The starting design was a 125-residue nanobody with all three CDR loops resting on its target, an SpnB-like Rossmann fold domain-containing protein from Actinoplanes sp. DH11.

Target sequence: LYEVQLLPAAAVEPIGDVDLVEVGGDPDVHVATSVVLARLQEALLTDRRLVVVTRGEDLALAAVRGLVRSAQSEHPGRFVLVDT

Starting nanobody: EVQLVESGGGLVQPGGSLRLSCAASGFTISVYEMAWFRQAPGKEREGVSGIISPVDRRYYADSVKGRFTISSDNAKNTVYLQMNSLRPEDTAVYYCARQNVVSVGDLKPRKFDYWGKGTLVTVSS

Folding the sequences together gives this model.
């Protein structure tokens, strides 16, 4: 479920250029969205991709999913959302 | 490539102070929760303090509140633990750890994916 298929460019790109962040359990919505936003922005600045995994049905998780979907629209191919 | 290197441990008398440093490489601490844990001989590893840089939030175990202060220097990619008014029961190996799972105020070891090798703090007369 957390595995990401990488499609390397013609140049040699390492498979480990994808980062992961999980959001689960009992998150404060402000903390969860702020940390995920910081991780999305860092990925853009460092030309890395980010996989965001949401685990559960808390309000904070819905906010995180919305945030990631917006980032996906603005930056196609940079971010993956995995809802478990 | 992710590394956490603790330093600053040593032998100190009760009532003394030490400052621990955790130098991070391979990632940017400013977008993670970073935490200090400790493990005394024969005990389970326990959370001491955490800092969530994106929201500037700090957490402390009840046993260290008022005595320990966590901080970070994002430009140096380093987390600090200032330990004042040290007691013999603070004797432990202290570990720096990086968040794996976003979960507020919950310093459970399994929620952290990278750990330093630890630095020994001994508080004894």
């Amino acid at each position: 479920l957390y595995e990401v298929q990488l499609l390397p460019a013609a140049a040699v790109e390492p498979i480990g250029d994808v980062d992961l962040v999980e959001v689960g359990g009992d998150p404060d919505v402000h903390v969860a969205t702020s940390v995920v936003l910081a991780r999305l922005q860092e990925a853009l600045l460092t030309d890395r991709r980010l996989v965001v995994v949401t685990r559960g049905e808390d309000l904070a998780l819905a906010a995180v999913r919305g945030l990631v979907r917006s980032a996906q629209s603005e930056h196609p191919g940079r971010f993956v959302l995995v809802d478990t | 490539e992710v590394q956490l290197v603790e330093s600053g441990g040593g032998l100190v008398q009760p009532g003394g102070s030490l400052r621990l440093s955790c130098a991070a490489s391979g990632f940017t601490i400013s977008v993670y929760e970073m935490a200090w844990f400790r493990q005394a001989p024969g005990k389970e590893r326990e959370g001491v303090s955490g800092i969530i840089s994106p929201v500037d939030r700090r957490y402390y175990a009840d046993s260290v509140k008022g005595r320990f202060t966590i901080s970070s220097d994002n430009a140096k990619n380093t987390v600090y633990l200032q330990m004042n008014s040290l007691r013999p029961e603070d004797t432990a190996v202290y570990y720096c750890a990086r968040q794996n799972v976003v979960s507020v105020g919950d310093l459970k070891p399994r929620k952290f994916d990278y750990w330093g090798k630890g630095t020994l703090v001994t508080v004894s007369s």

Residues are numbered sequentially along each chain, not by an antibody scheme. CDR1 and CDR2 lay along the target helix running from His30 to Glu42, with CDR1 near Arg39 and Glu42 and CDR2 toward His30. CDR3 formed a backbone hydrogen bond with Glu22 in a neighboring target strand and reached the loop around Pro27. Every structure here was predicted, and the effect of each swap was judged from the modelled interface, with nothing measured.

The first design changed the binder's Val31 to Ala, Val101 to Ile, Val104 to Pro and Gly105 to Asp. Val31, in CDR1, had rested on the target's Ala38, Arg39 and Glu42. In CDR3, Val101 had touched target Glu22, Val104 had met target Pro27, Asp28 and Val31, and Gly105 had no lasting contact.

The combination was computed to be favorable and became the incumbent, the design to beat. Ala31 and Ile101 kept the same partners, Asp105 stayed free, and Pro104 shifted onto target Gly25, Asp26 and Pro27. The binder's Thr28 added a backbone hydrogen bond to Glu42, and its Pro54 reached Ser34. A smaller residue against the helix or a stiffer CDR3 may have helped, but no swap was tested alone.

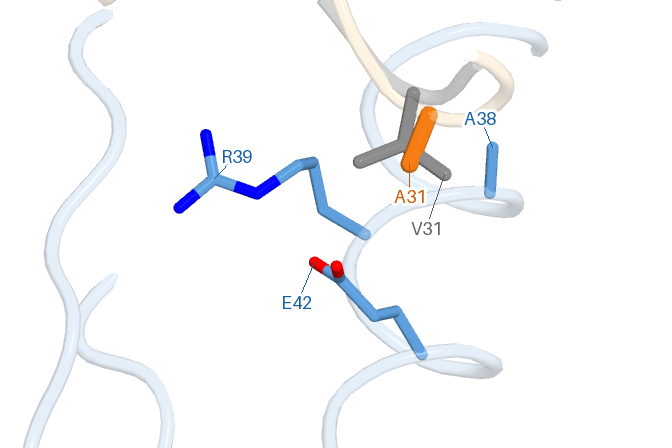
Binder Val31 to Ala beside target Ala38, Arg39 and Glu42, with the old side chain gray, the new one orange and target residues blue. These views use one predicted model apiece and draw its polar contacts as dashes; the description keeps to bonds found in a majority of the models.

Next came Val102 to Leu in CDR3. The valine had leaned on the target's Val23 and Val35 while its backbone hydrogen-bonded to Glu22 and Gly24.

This swap was computed to be unfavorable. Leucine kept those contacts, but the binder's Ala31 lost touch with Arg39. The longer side chain may have fitted less well between strand and helix, and valine also takes a strand-like shape more readily.

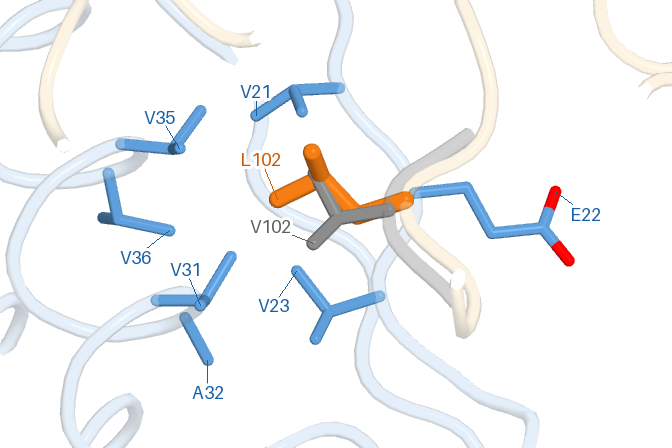
Binder Val102 to Leu among target residues including Glu22, Val23 and Val35.

Another design combined Thr28 to Ser, Ala31 to Leu, Ile52 to Pro and Ile101 to Ala. Thr28 had hydrogen-bonded to target Glu42, and Ala31 had sat against Ala38, Arg39 and Glu42. Ile52, in CDR2, had touched the target's Val31, and Ile101 its Glu22.

The computed effect was strongly unfavorable, and the nanobody could no longer be placed reliably. Leucine might have crowded the helix, or proline distorted CDR2, but the causes could not be separated.

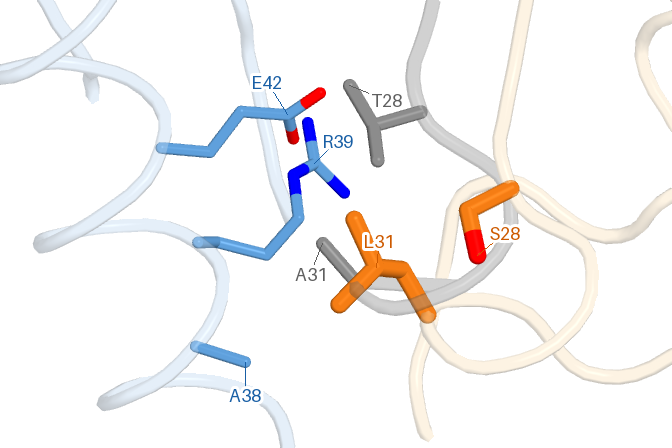
Binder Ala31 to Leu and Thr28 to Ser near target Ala38, Arg39 and Glu42.

Ile52 to Leu, Pro54 to Leu, Ile101 to Pro and Pro104 to Leu were then tried together. In CDR2, Ile52 and Pro54 had covered the target's Val31, Ser34, Val35 and Ala38. In CDR3, Ile101 had met target Glu22, and Pro104 the loop from Gly25 to Pro27.

The set was computed to be highly unfavorable, with no trustworthy binding mode. Removing two prolines and adding another could have reshaped both loops.

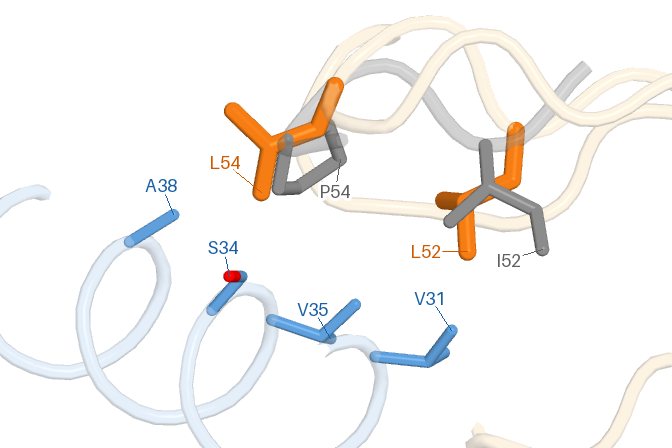
Binder Pro54 to Leu and Ile52 to Leu beside target Val31, Ser34, Val35 and Ala38.

Arg57 to Gln altered a CDR2 residue that only grazed the target's Val31.

Its computed effect was neutral, so the incumbent stayed. Glutamine made the same faint contact, while the binder's Tyr32 gained a hydrogen bond to Glu42 and its Ala31 lost Arg39. The positive charge at position 57 seemed dispensable.

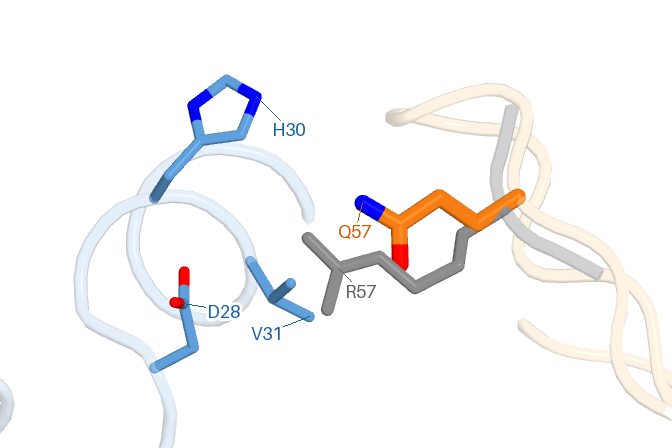
Binder Arg57 to Gln near target Asp28, His30 and Val31.

Nearby in CDR2, Val55 to Gln replaced a side chain that lay on the target's His30 and Val31.

This single swap was computed to be very unfavorable, leaving the nanobody's placement uncertain. A long polar side chain was probably a poor substitute for a compact hydrophobic one at the start of the helix.

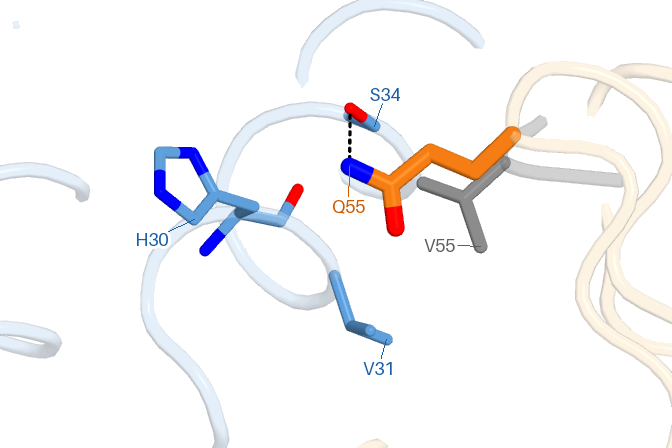
Binder Val55 to Gln beside target His30, Val31 and Ser34.

Val55 to Ser put a smaller residue against the same target His30 and Val31.

The calculation rated it unfavorable, though less so than glutamine. Serine kept Val31 but lost His30. The binder's Arg57 settled onto target Val31 and formed a salt bridge with Asp28, which was not enough to compensate. Both polar swaps suggested that valine's nonpolar surface mattered.

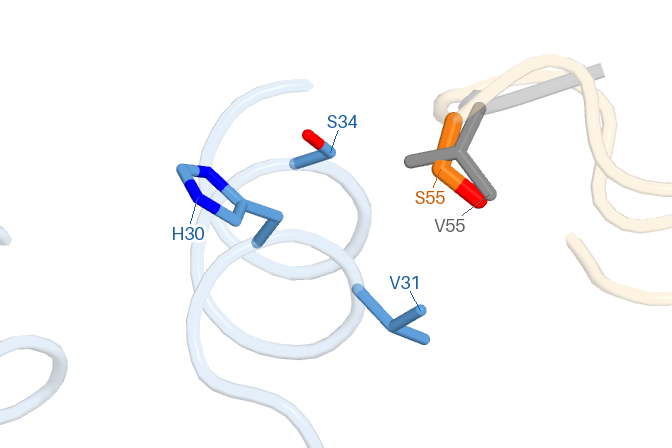
Binder Val55 to Ser beside target His30, Val31 and Ser34.

The following design carried Thr28 to Tyr, Tyr32 to Leu, Asn100 to Gly and Ser103 to Tyr. In CDR1, Thr28 had hydrogen-bonded to target Glu42, and Tyr32 to Arg39. In CDR3, Asn100 had bonded to Arg39 and the backbones of Leu20 and Glu22, while Ser103 skimmed Gly24 and Pro27.

Together they were computed to be unfavorable. Tyr28 reached target Thr46 and Tyr103 lay on Gly24 and Gly25, but the side-chain hydrogen bonds from positions 28, 32 and 100 were gone. The binder's Pro104 slipped off Gly25 and Asp26, and its Arg98 sat close to the like-charged Arg39. The added aromatic contacts apparently could not offset these changes.

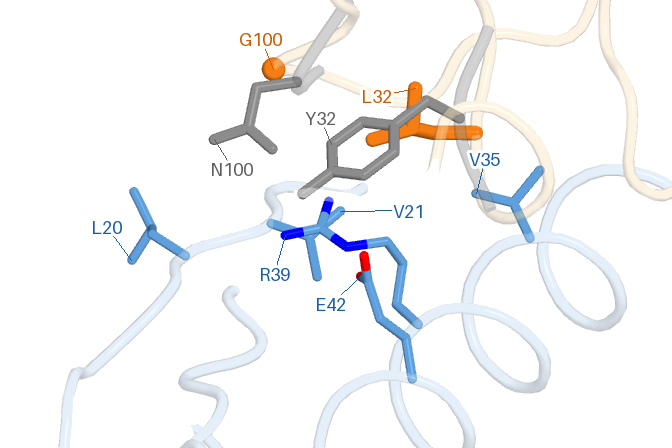
Binder Asn100 to Gly and Tyr32 to Leu near target Leu20, Val21, Val35, Arg39 and Glu42.

Phe27 to Gln, Val55 to Thr, Arg57 to Lys and Ser103 to Gln formed another set. Val55 had rested on target His30 and Val31. The other three had only brushed the target, at Glu42, at Val31, and at Gly24 and Pro27, respectively.

The result was computed to be strongly unfavorable. Gln27 found a hydrogen bond to target Asp19, but Thr55, Lys57 and Gln103 made only glancing contact, and the binder's Thr28 and Ala31 loosened from Glu42. This fitted a dislike of polar residues at position 55, although losing Phe27, which usually supports CDR1, may also have mattered.

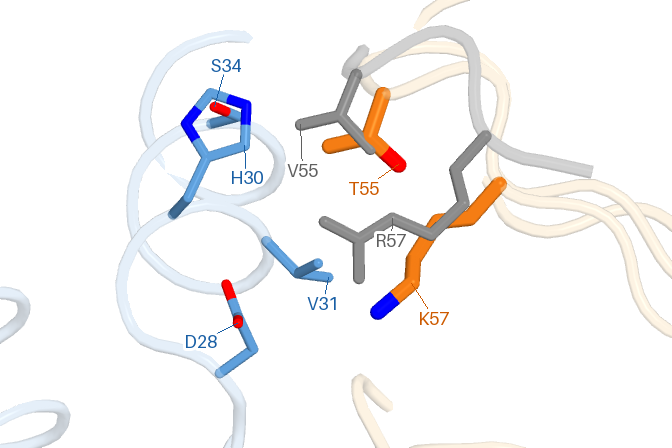
Binder Val55 to Thr and Arg57 to Lys near target Asp28, His30, Val31 and Ser34.

Then came Pro54 to Glu, Ile101 to His, Val102 to Ile and Ser103 to Ile. Pro54 had covered target Ser34, Val35 and Ala38. Ile101 had touched target Glu22, Val102 had gripped the strand and Val35, and Ser103 lay loosely by Gly24 and Pro27.

The computation found this highly unfavorable, even though His101 hydrogen-bonded to Glu22 and Ile102 added target Val21 and Ala32. Glu54 kept only Ala38, and the binder's Ala31 and Pro104 lost Glu42 and Asp26, respectively. A charge on a largely nonpolar part of the helix was one plausible cause.

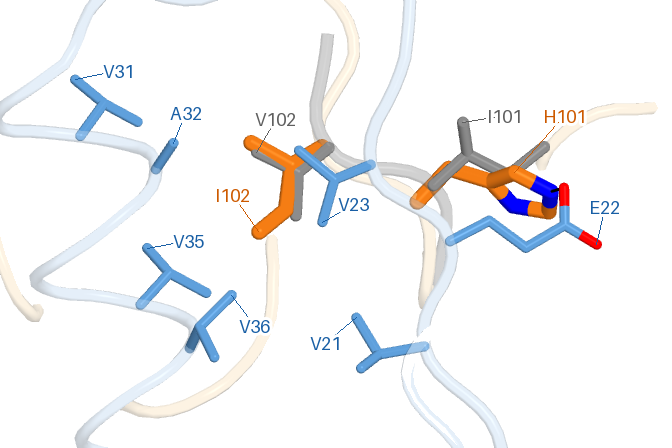
Binder Val102 to Ile and Ile101 to His among target residues including Val21, Glu22, Val23, Ala32 and Val35.

Tyr32 to Asp was tested alone. The tyrosine had both lain against the target's Arg39 and hydrogen-bonded to it.

The swap was computed to be very unfavorable. Aspartate made a salt bridge with Arg39 but also sat near the target's negative Glu42, and the binder's Arg98 came close to Arg39. Those repulsions and the loss of the ring probably outweighed the new ion pair.

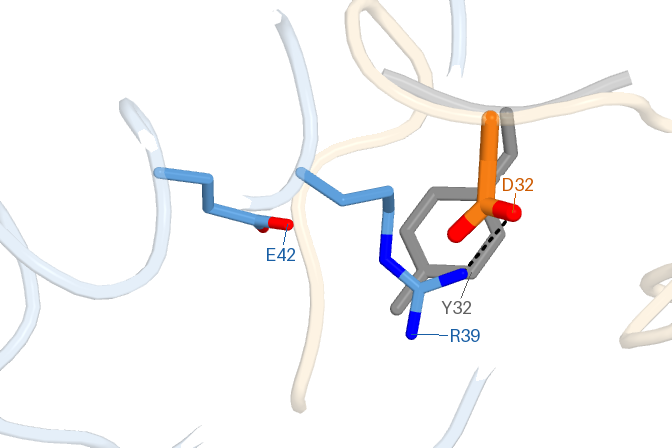
Binder Tyr32 to Asp beside target Arg39 and Glu42.

Gln99 to Ser shortened a CDR3 residue that had no persistent contact with the target.

It was computed to be favorable, and this design took over as the incumbent. Serine made no lasting contact either, and the binder's Ile101 eased away from Glu22. The contacts did not explain the gain, which might have come from a change in loop shape.

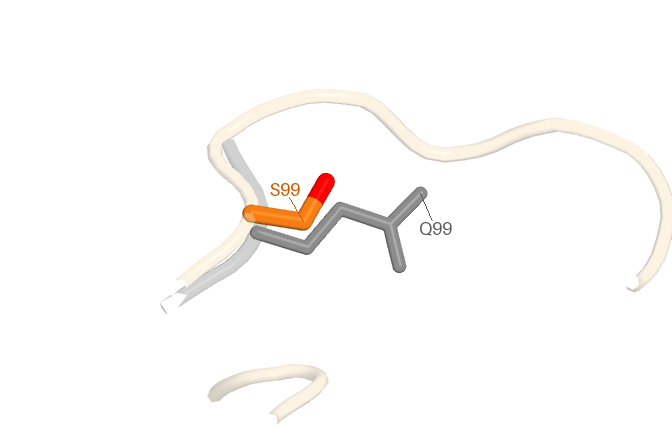
Binder Gln99 to Ser, with no target residue close enough to draw.

Phe112 to Trp enlarged another CDR3 residue that stood clear of the target.

The computed outcome was essentially unchanged, and the swap was not kept. Tryptophan also stayed off the interface, so its larger ring presumably had little to add.

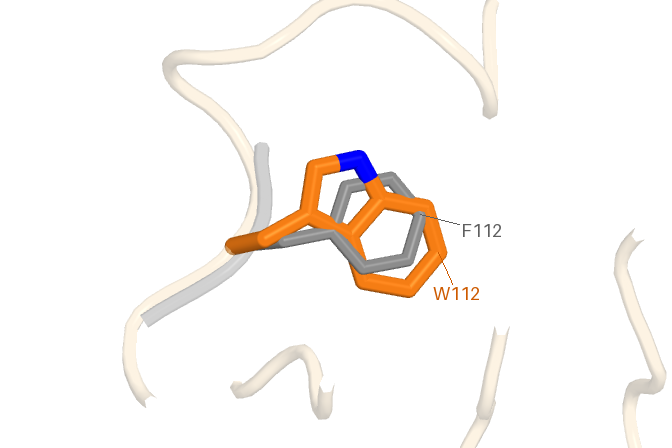
Binder Phe112 to Trp, with no target residue near enough to show.

Arg57 to Pro returned to CDR2, where the arginine now lightly touched the target's Asp28 and Val31.

Proline was computed to be strongly unfavorable. It still grazed Val31, but the binder's Pro54 lost Ala38, Ala31 lost Glu42, and Thr28 gave up a hydrogen bond to Glu42. Since glutamine had been tolerated, proline's constrained backbone was a likelier cause than the missing charge.

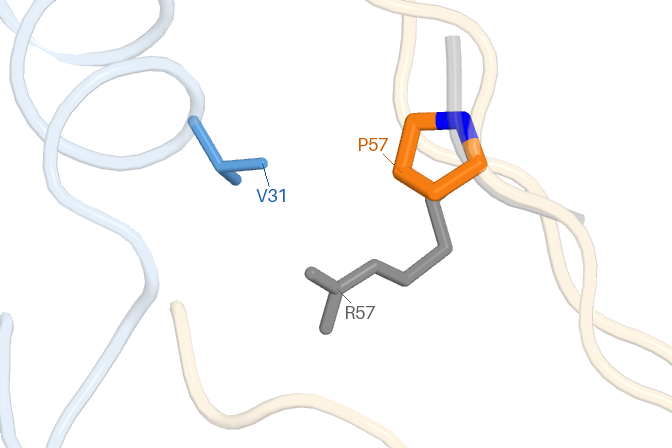
Binder Arg57 to Pro near target Val31, with the old binder laid onto the new pose.

A further design joined Thr28 to Gly, Ala31 to Leu, Arg57 to Glu and Asn100 to Gly. Thr28 and Ala31 had held the Glu42 end of the target helix, Arg57 had brushed its Asp28 and Val31, and Asn100 had bonded to its Leu20, Glu22 and Arg39.

These swaps were computed to be highly unfavorable. Leu31 kept alanine's partners, but Gly28 let go of the target, Gly100 only skimmed Glu22, and Glu57 stayed peripheral. The binder's Ile101 regained Glu22 while its Pro54 lost Ser34. Losing hydrogen bonds in two loops probably contributed.

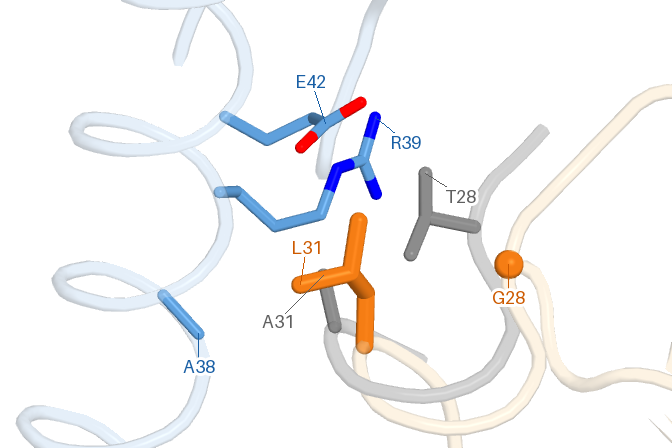
Binder Ala31 to Leu and Thr28 to Gly near target Ala38, Arg39 and Glu42.

Phe27 to Tyr added a hydroxyl to a CDR1 ring at the fringe of the target's Glu42.

The change was computed to be neutral and was left behind. Tyrosine remained at the fringe, and the binder's Thr28 lost a hydrogen bond to Glu42. Either ring seemed acceptable here.

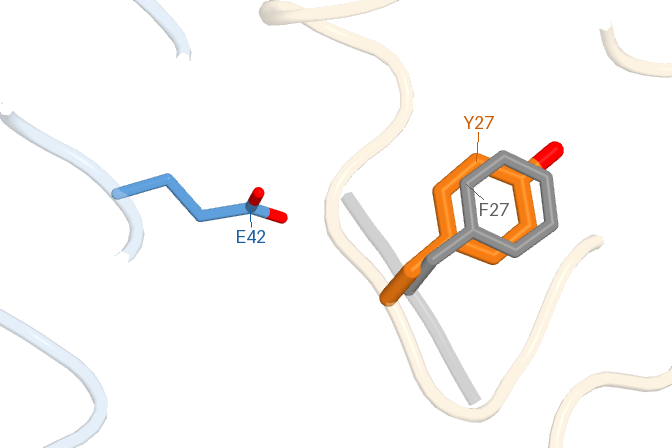
Binder Phe27 to Tyr near target Glu42.

Asp106 to Arg reversed the charge of a CDR3 residue with no regular partner on the target.

The reversal was computed to be favorable, giving a new incumbent. Arginine found no regular partner either, and the binder's Ile52 lost contact with target Val31. Direct contacts offered no explanation, though a more positive CDR3 might suit a surface carrying the target's Glu22, Asp26 and Asp28.

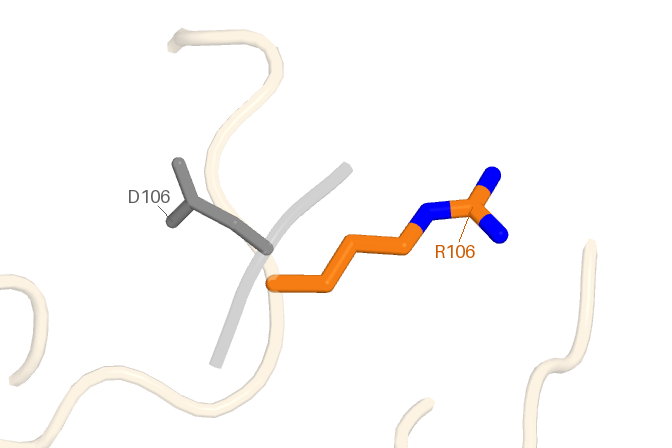
Binder Asp106 to Arg, with no target residue within drawing range.

Tyr32 to Asn, Val55 to Asp, Ile101 to Pro and Ser103 to His were made together. Tyr32 had by now been hydrogen-bonding to both target Arg39 and Glu42, and Val55 had lain on target His30 and Val31. Ile101 and Ser103 had only skimmed the target's strand and loop.

The computed effect was very unfavorable, and no dependable arrangement of the two proteins emerged. Positions 32 and 55 had each been sensitive alone, so either swap might have sufficed, though the CDR3 changes could not be excluded.

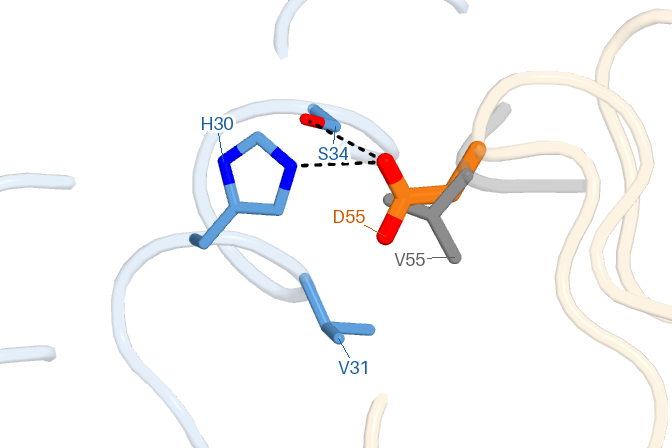
Binder Val55 to Asp beside target His30, Val31 and Ser34.

The best design overall was the incumbent that carried Val31 to Ala, Gln99 to Ser, Val101 to Ile, Val104 to Pro, Gly105 to Asp and Asp106 to Arg. It was computed to be far more favorable than the start, with a confidently predicted interface.

Final nanobody: EVQLVESGGGLVQPGGSLRLSCAASGFTISAYEMAWFRQAPGKEREGVSGIISPVDRRYYADSVKGRFTISSDNAKNTVYLQMNSLRPEDTAVYYCARSNIVSPDRLKPRKFDYWGKGTLVTVSS

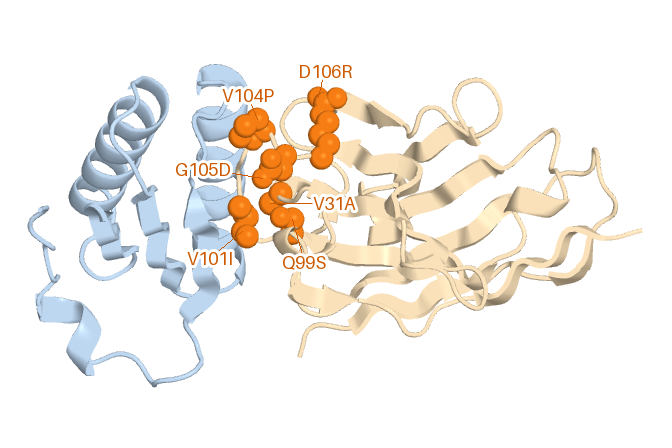
The whole final complex, with the target pale blue, the binder pale orange and side chains that differ from the start as orange spheres.

Against this target, the predictions favored neutral hydrogen-bonding side chains around its Arg39 and Glu42, supplied by the binder's Thr28, Tyr32 and Asn100, with a small Ala31 alongside. They favored compact nonpolar residues elsewhere: binder Pro54 and Val55 on the helix, Val102 between helix and strand with its backbone paired to Glu22 and Gly24, and Pro104 on the target loop. Support was firmest for Tyr32, Val55 and Val102, where single swaps were tested, while the others changed only in groups.

The predictions disfavored aspartate at binder position 32, polar residues at 55, leucine at 102 and proline at 57, and a new salt bridge did not make up for lost packing. Both favorable single swaps, Ser99 and Arg106, lay in CDR3 away from direct contact, so the predictions favored preserving the contacting residues while tuning the loop around them.